Antibody Fv substitutions against UPF0248 protein EF808_06915

The target was the archaeal UPF0248 protein EF808_06915: MRAREMLNKLKWHPDYEARRYTVVYLHRGAPRNERAIAFEDIDELCTSDFRIVREDGIESYIPYHRVLRIEGPDGKVVWRKRPPPTT

The starting Fv, numbered sequentially along VH and along VL: VH: QVQLQQSGPRLVRPSQTLSLTCAISGDSVNNLDYMWSWIRQSPSRGLEWLGRTIFFGDFVNYYAVSVKSRITVNPDTSRNQFTLQLNSVTPEDTALYYCARQKKTFKKNPGLEYWGQGTLVTVSS VL: QSALTQPASVSGSPGQSITISCTGTSSDDGGYDYVSWYQQHPDKAPKVLLYDDSKRASGVSSRFSGSKSGNTASLTISGLQAEDQADYHCSSEYRNSIYVFGGGTKLTVL

Structure prediction before any mutation:
Amino acid sequence: MRAREMLNKLKWHPDYEARRYTVVYLHRGAPRNERAIAFEDIDELCTSDFRIVREDGIESYIPYHRVLRIEGPDGKVVWRKRPPPTT
Amino acid sequence: QVQLQQSGPRLVRPSQTLSLTCAISGDSVNNLDYMWSWIRQSPSRGLEWLGRTIFFGDFVNYYAVSVKSRITVNPDTSRNQFTLQLNSVTPEDTALYYCARQKKTFKKNPGLEYWGQGTLVTVSS
Amino acid sequence: QSALTQPASVSGSPGQSITISCTGTSSDDGGYDYVSWYQQHPDKAPKVLLYDDSKRASGVSSRFSGSKSGNTASLTISGLQAEDQADYHCSSEYRNSIYVFGGGTKLTVL
Repeated sequence: MRAREMLNKLKWHPDYEARRYTVVYLHRGAPRNERAIAFEDIDELCTSDFRIVREDGIESYIPYHRVLRIEGPDGKVVWRKRPPPTT
Repeated sequence: QVQLQQSGPRLVRPSQTLSLTCAISGDSVNNLDYMWSWIRQSPSRGLEWLGRTIFFGDFVNYYAVSVKSRITVNPDTSRNQFTLQLNSVTPEDTALYYCARQKKTFKKNPGLEYWGQGTLVTVSS
Repeated sequence: QSALTQPASVSGSPGQSITISCTGTSSDDGGYDYVSWYQQHPDKAPKVLLYDDSKRASGVSSRFSGSKSGNTASLTISGLQAEDQADYHCSSEYRNSIYVFGGGTKLTVL
């Protein structure tokens, strides 16, 4: 399942409560080059990226290929970016 | 250009099953950006959303409480369509039936932007 | 009965402003969310006017505006024209899975 499909599922699937999830993505210059955001900070899912709106109203667009993992309310990884196949 | 083309019988007898089809052109029923709904309209109840099918790798359906014991919505990716099946109909199910497409949004809802042409279904002996 | 309450009818004269209410739009318990408004002329499918409480759909005149305060959403039509005579419906999402329409309002232009 691709990152965009998983984010869609967390939003719309009845078994999931989206606000309890955290998205971790690649961000150069942050600790371990990672930044975590609460799912509720996502404003929109676009075709190739998703949009977040910070408290000051500034929009940021994060490409789906930068998503490393998605963590559940207990800290467990519920989705992780897969490495390319070795074939 | 997206088109929603409805088909199905216009007269159904009480206790039978109402079946309608919405064929999609210019888009796909399994498009991650959209949801696909059935709506009906009658003088006594106005506009009534009946249910929808939503794709996110699999299809999941949601139904209005008023009909959920009798309704099924079936997406069909091979024919690029979705169907409404409403069981055990009565004259109160007489209505103008629409299918519609709705864009998925996280915090915003642009409403039902594209509608089929409508099918008046009469439930009568 | 609808969970979204609209007046059955409203009327106004050309050039006036009118407001149509839609009550029951609350997110207190994670229930109803953003409101959309539809215009429906006779023998036609509804057409979306506003979404997200106040944003106009493409091609919709700036005479149509929307707001929401507490449990009540409002559609305002300014500079009323004969062509505005139609039925108006509000709608909302309930818990991101259930879509609900209001009972509808018939607007008569006098």

All structures and binding changes below came from computational prediction, and none was measured.

Round 1. Per the prediction, K to T at VH position 104 appeared neutral for binding. In CDR-H3, the lysine had hydrogen-bonded to target N8 and rested against target W12. Threonine kept only the W12 contact, while VL E93 also reached that tryptophan. The starting design remained the running best.

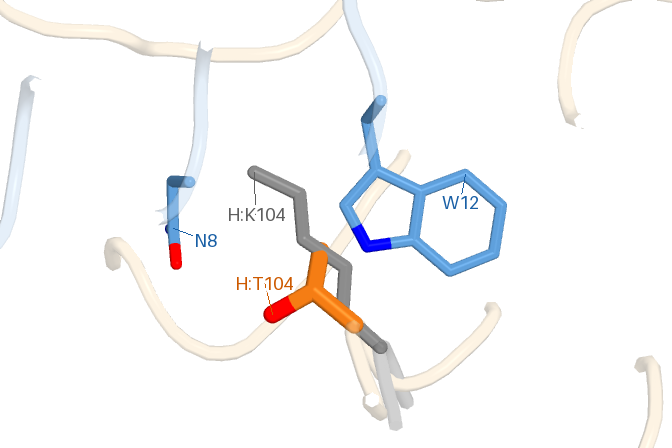
K to T at VH position 104, with the old side chain in gray, the new one in orange, and target N8 and W12 in blue. Each close-up shows one of several predicted models, with close polar atoms joined by dashes; the description keeps to bonds found in a majority of the models.

Round 2. The predicted outcome of L to K at VH position 32 with F to S at VH position 56 was a less stable complex. VH L32 had touched target E5, and VH F56 had covered target N8, K9, W12 and H13. The variant could not be placed reliably. Losing the broad aromatic face was a plausible cause, though neither substitution was tested alone.

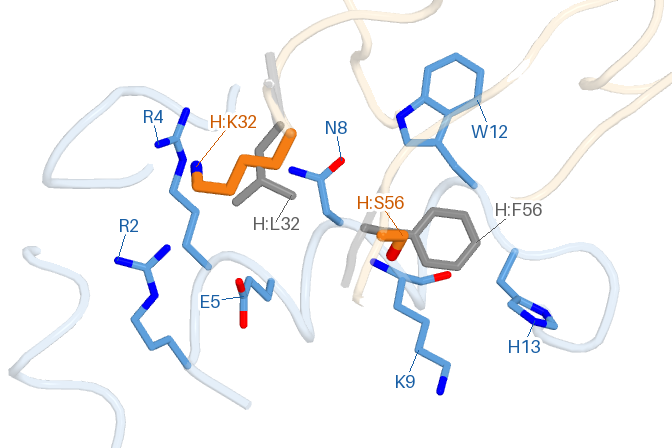
L to K at VH position 32 and F to S at VH position 56, overlaid on the earlier pose near target E5, N8, K9, W12 and H13.

Round 3. R to F at VH position 52 with K to E at VH position 104 weakened predicted affinity. VH R52 had only grazed target W12, whereas VH K104 had engaged both target N8 and W12. No dependable pose emerged, so contacts could not show how the loss was shared.

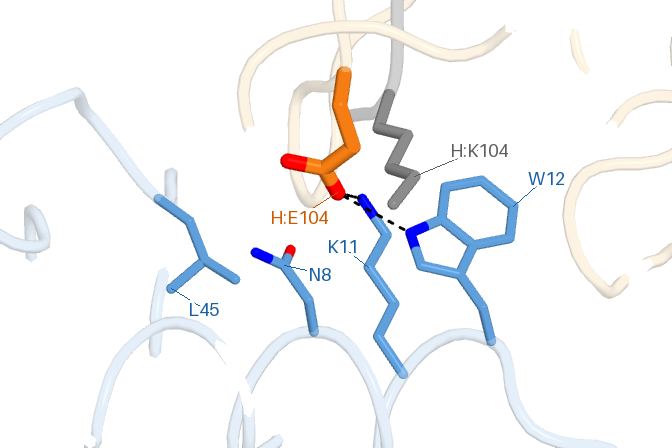
K to E at VH position 104, with target N8, K11, W12 and L45.

Round 4. In the model, D to E at VH position 33 appeared to compromise binding. This CDR-H1 aspartate had formed a salt bridge with target R4, and the variant's placement was uncertain. Glutamate carries the same charge one methylene farther out, which suggested that reach mattered as well as charge.

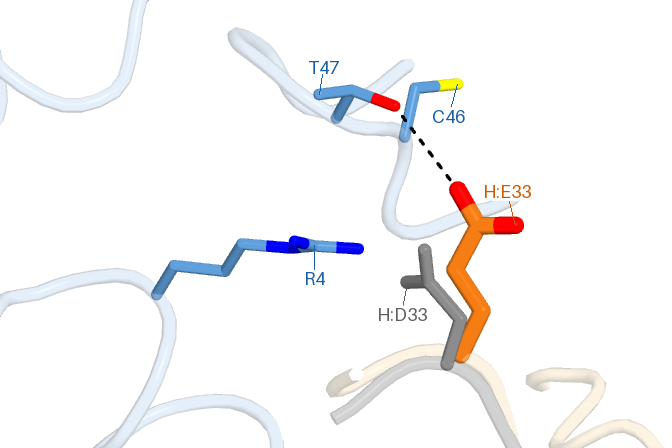
D to E at VH position 33, with target R4, C46 and T47.

Round 5. The computed outcome of M to F at VH position 35 was a complex of about the same stability. Both side chains lay against target W12, and VH V60 picked up a contact with target H13. The site seemed to accept either hydrophobic residue, and the running best kept methionine.

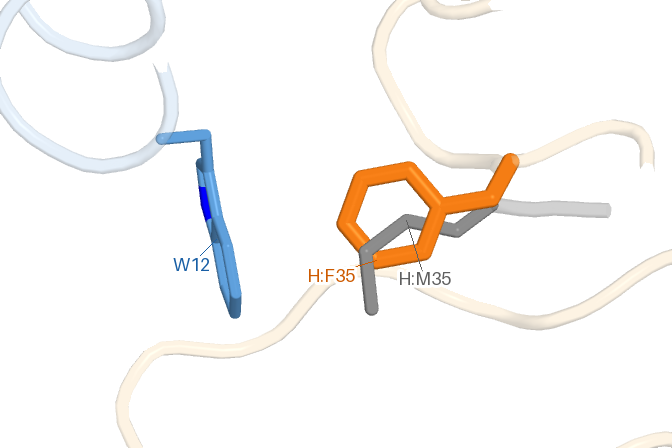
M to F at VH position 35, beside target W12.

Round 6. K to E at VH position 104, this time alone, weakened predicted affinity. Lysine's contacts with target N8 and W12 gave way to an unresolved binding mode. Since threonine had been tolerated, the trouble probably went beyond losing lysine: a carboxylate may have been costly to shield from water beside the tryptophan.

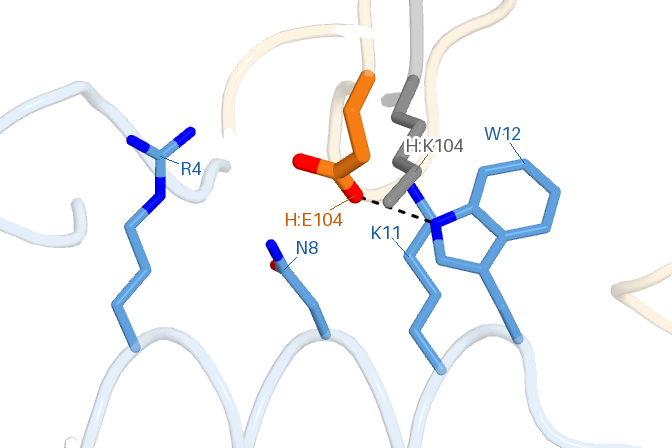
K to E at VH position 104, with target R4, N8, K11 and W12.

Round 7. Per the prediction, Q to T at VH position 102 with G to L at VL position 31 appeared neutral for binding. Although both positions lay in CDRs, neither held a consistent contact with the target before or after. The pair was not carried forward.

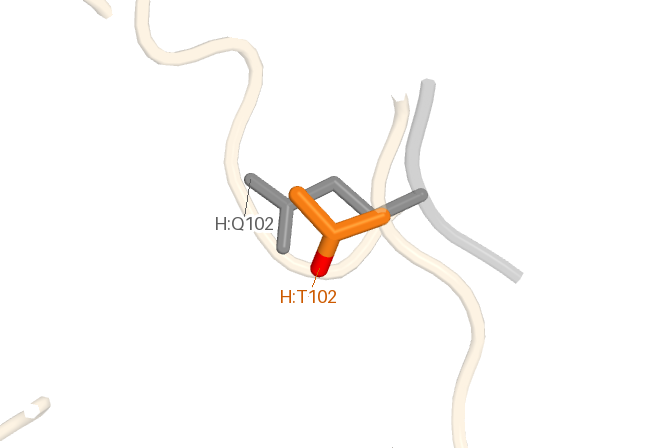
Q to T at VH position 102, with no target residue near enough to be drawn.

Round 8. The modelled outcome of K to M at VH position 104 with T to S at VH position 105 was essentially unchanged stability. Methionine lost the hydrogen bond but packed against target N8 and W12. Serine, like threonine, only brushed target K11, W12 and E44. VH F106 gained target L7, and VL E93 and N96 reached target W12, with no net benefit. Neither substitution was kept.

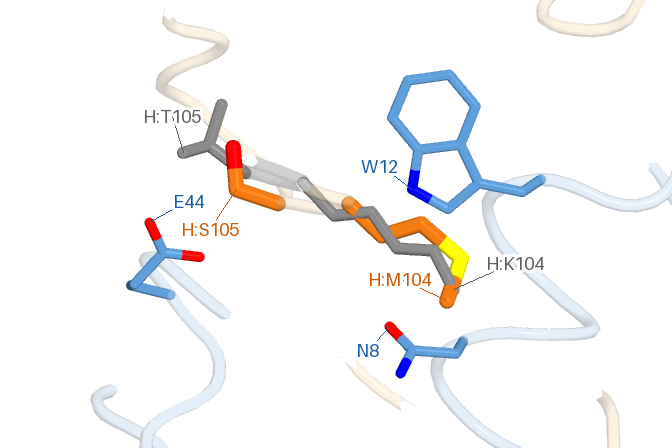
K to M at VH position 104 and T to S at VH position 105, with target N8, W12 and E44.

Round 9. I to K at VH position 54 lowered predicted affinity. The CDR-H2 isoleucine had sat against target W12, and the lysine variant gave no trustworthy pose. A charged group was probably a poor replacement for a compact hydrophobic surface next to the indole ring.

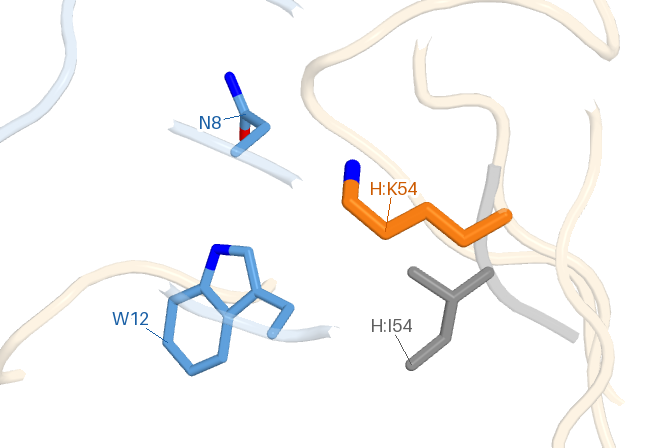
I to K at VH position 54, with target N8 and W12.

Round 10. In the model, F to M at VH position 106 appeared to boost binding. Phenylalanine had nestled among target K11, F39, I42 and L45, with a backbone hydrogen bond to K11. Methionine kept all of this, added packing against target D43 and E44, and made a backbone hydrogen bond to E44. VL N96 also met target W12. The flexible side chain may have let CDR-H3 settle closer to the target's strand. This variant became the running best.

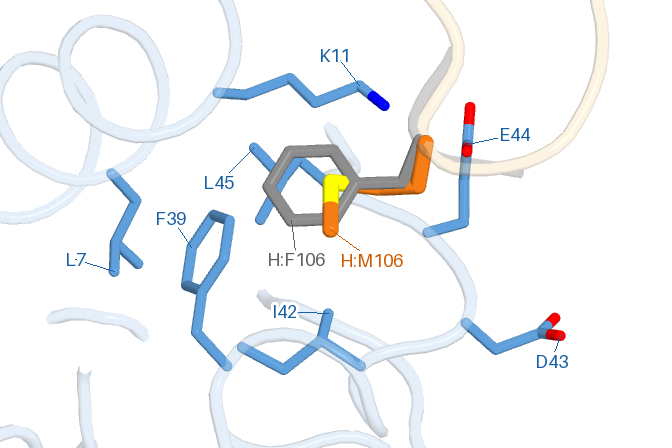
F to M at VH position 106, with target L7, K11, F39, I42, D43, E44 and L45.

Round 11. The predicted outcome of D to E at VH position 58 with T to S at VH position 105 was a far more stable complex. VH D58 had made no lasting contact, but the longer glutamate formed a salt bridge with target K9. VH S105 hydrogen-bonded to target E44, which threonine had only skimmed. Serine had not made that bond in round 8, so it may have depended on the neighbouring residues. The gain could not be divided between the substitutions, and both entered the running best.

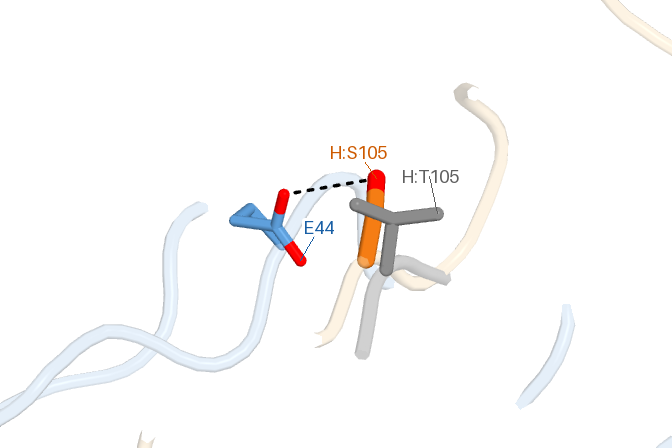
T to S at VH position 105, beside target E44.

Round 12. K to I at VH position 104 weakened predicted affinity. Isoleucine touched target N8 and W12 without lysine's hydrogen bond. New backbone hydrogen bonds linked VH L32 to target R4 and N8, and VH S105 to target W12. However, VH I54, E58 and V60 lost their respective contacts with target W12, K9 and P14. The branched side chain may have shifted the fit at the expense of CDR-H2, and lysine stayed.

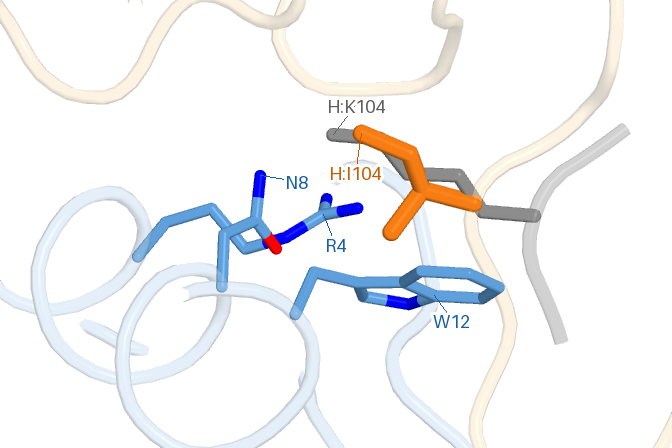
K to I at VH position 104, with target R4, N8 and W12.

Round 13. Per the prediction, S to H at VL position 97 appeared to boost binding. The CDR-L3 serine had contacted only target W12. Histidine lay against both target K11 and W12 and hydrogen-bonded to the K11 backbone. Its ring probably supplied reach and surface that serine lacked, and it joined the running best.

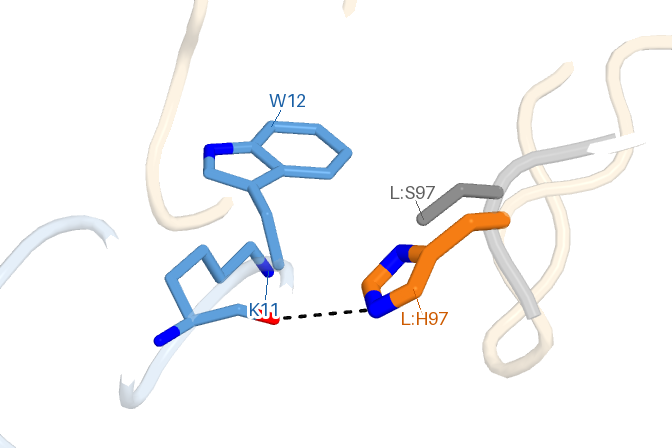
S to H at VL position 97, with target K11 and W12.

Round 14. The computed outcome of H to Q at VL position 97 was a less stable complex. Glutamine kept neither the bond to the target K11 backbone nor the packing against target K11 and W12. Because glutamine can also donate hydrogen bonds, the result pointed to the value of histidine's flat, rigid ring. Histidine was retained.

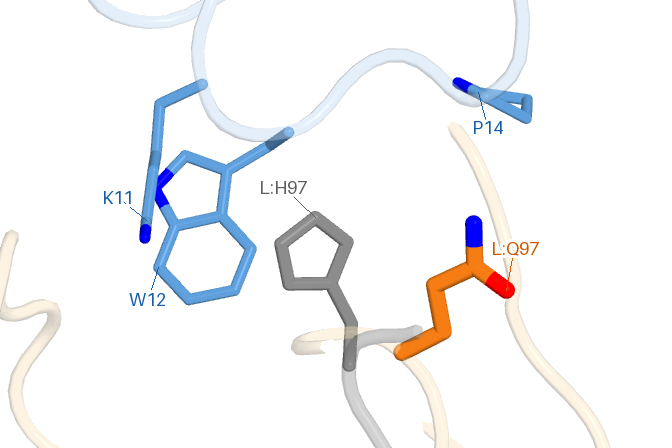
H to Q at VL position 97, with target K11, W12 and P14.

Round 15. L to E at VH position 32 with D to T at VH position 33 greatly weakened predicted affinity. In the running best, VH L32 lay against target R4 and E5, while VH D33 paired with target R4 and hydrogen-bonded to target T47. The new glutamate took over the salt bridge, but threonine held no contact. VH E58, K104 and S105 lost their respective bonds to target K9, N8 and E44, and VL R95 approached the like-charged target R19. Moving the acid along the loop may have disturbed the wider interface.

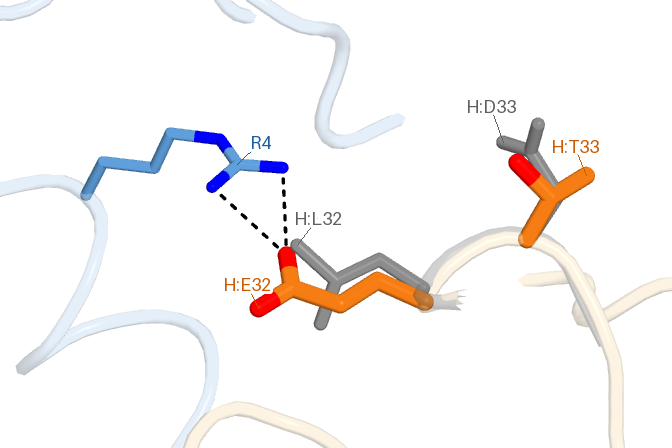
L to E at VH position 32 and D to T at VH position 33 near target R4, with the old binder overlaid on the new pose.

Round 16. In the model, D to Y at VH position 33 with F to I at VH position 56 appeared to compromise binding severely. Tyrosine hydrogen-bonded to the side chain and backbone of target T47 but could not form the salt bridge with target R4. Isoleucine retained target N8, W12 and H13 but lost K9. VH L32 also slipped off target R4, and VH E58 lost its salt bridge to target K9. The lost charge pairing was a likely cause, though neither substitution was isolated.

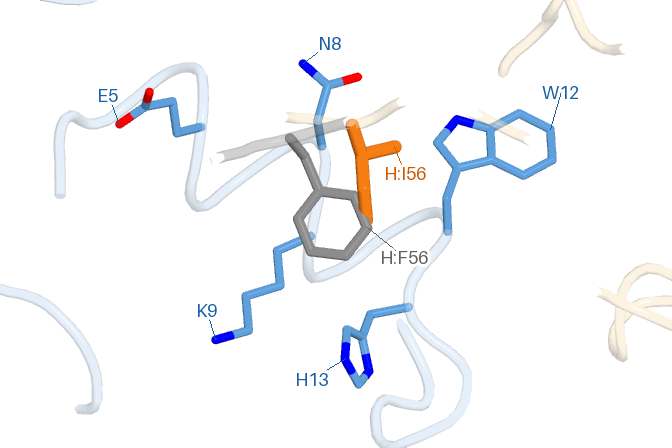
F to I at VH position 56, with target E5, N8, K9, W12 and H13.

The best design overall came from round 13 and carried VH E58, S105 and M106 with VL H97. It was predicted to bind far better than the start, and its interface was modelled with confidence.

Its sequence was: VH: QVQLQQSGPRLVRPSQTLSLTCAISGDSVNNLDYMWSWIRQSPSRGLEWLGRTIFFGEFVNYYAVSVKSRITVNPDTSRNQFTLQLNSVTPEDTALYYCARQKKSMKKNPGLEYWGQGTLVTVSS VL: QSALTQPASVSGSPGQSITISCTGTSSDDGGYDYVSWYQQHPDKAPKVLLYDDSKRASGVSSRFSGSKSGNTASLTISGLQAEDQADYHCSSEYRNHIYVFGGGTKLTVL

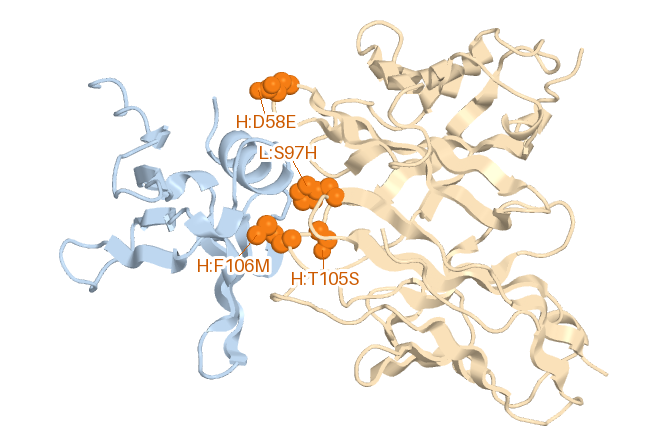
The whole final complex, with the target in pale blue, the binder in pale orange, and side chains that differ from the start as orange spheres.

The predictions favored a binder that surrounded target W12 and its helix with hydrophobic side chains: isoleucine at VH 54, phenylalanine at VH 56, and methionine or phenylalanine at VH 35. Histidine at VL 97 added ring packing and a bond to the target K11 backbone. Between that helix and the target's strand, they favored flexible methionine at VH 106, with a small hydroxyl at VH 105 facing target E44. Acids of suitable length completed the site, with aspartate at VH 33 for target R4 and glutamate at VH 58 for target K9. Lysine at VH 104 bonded to target N8, although threonine and methionine were tolerated in the starting background.

The predictions disfavored lysine at VH 54, glutamate or isoleucine at VH 104, a longer acid at VH 33, and glutamine at VL 97. Paired substitutions that removed VH D33 or F56 also fared poorly, as did variants that gained local contacts while giving up the salt bridge to target K9.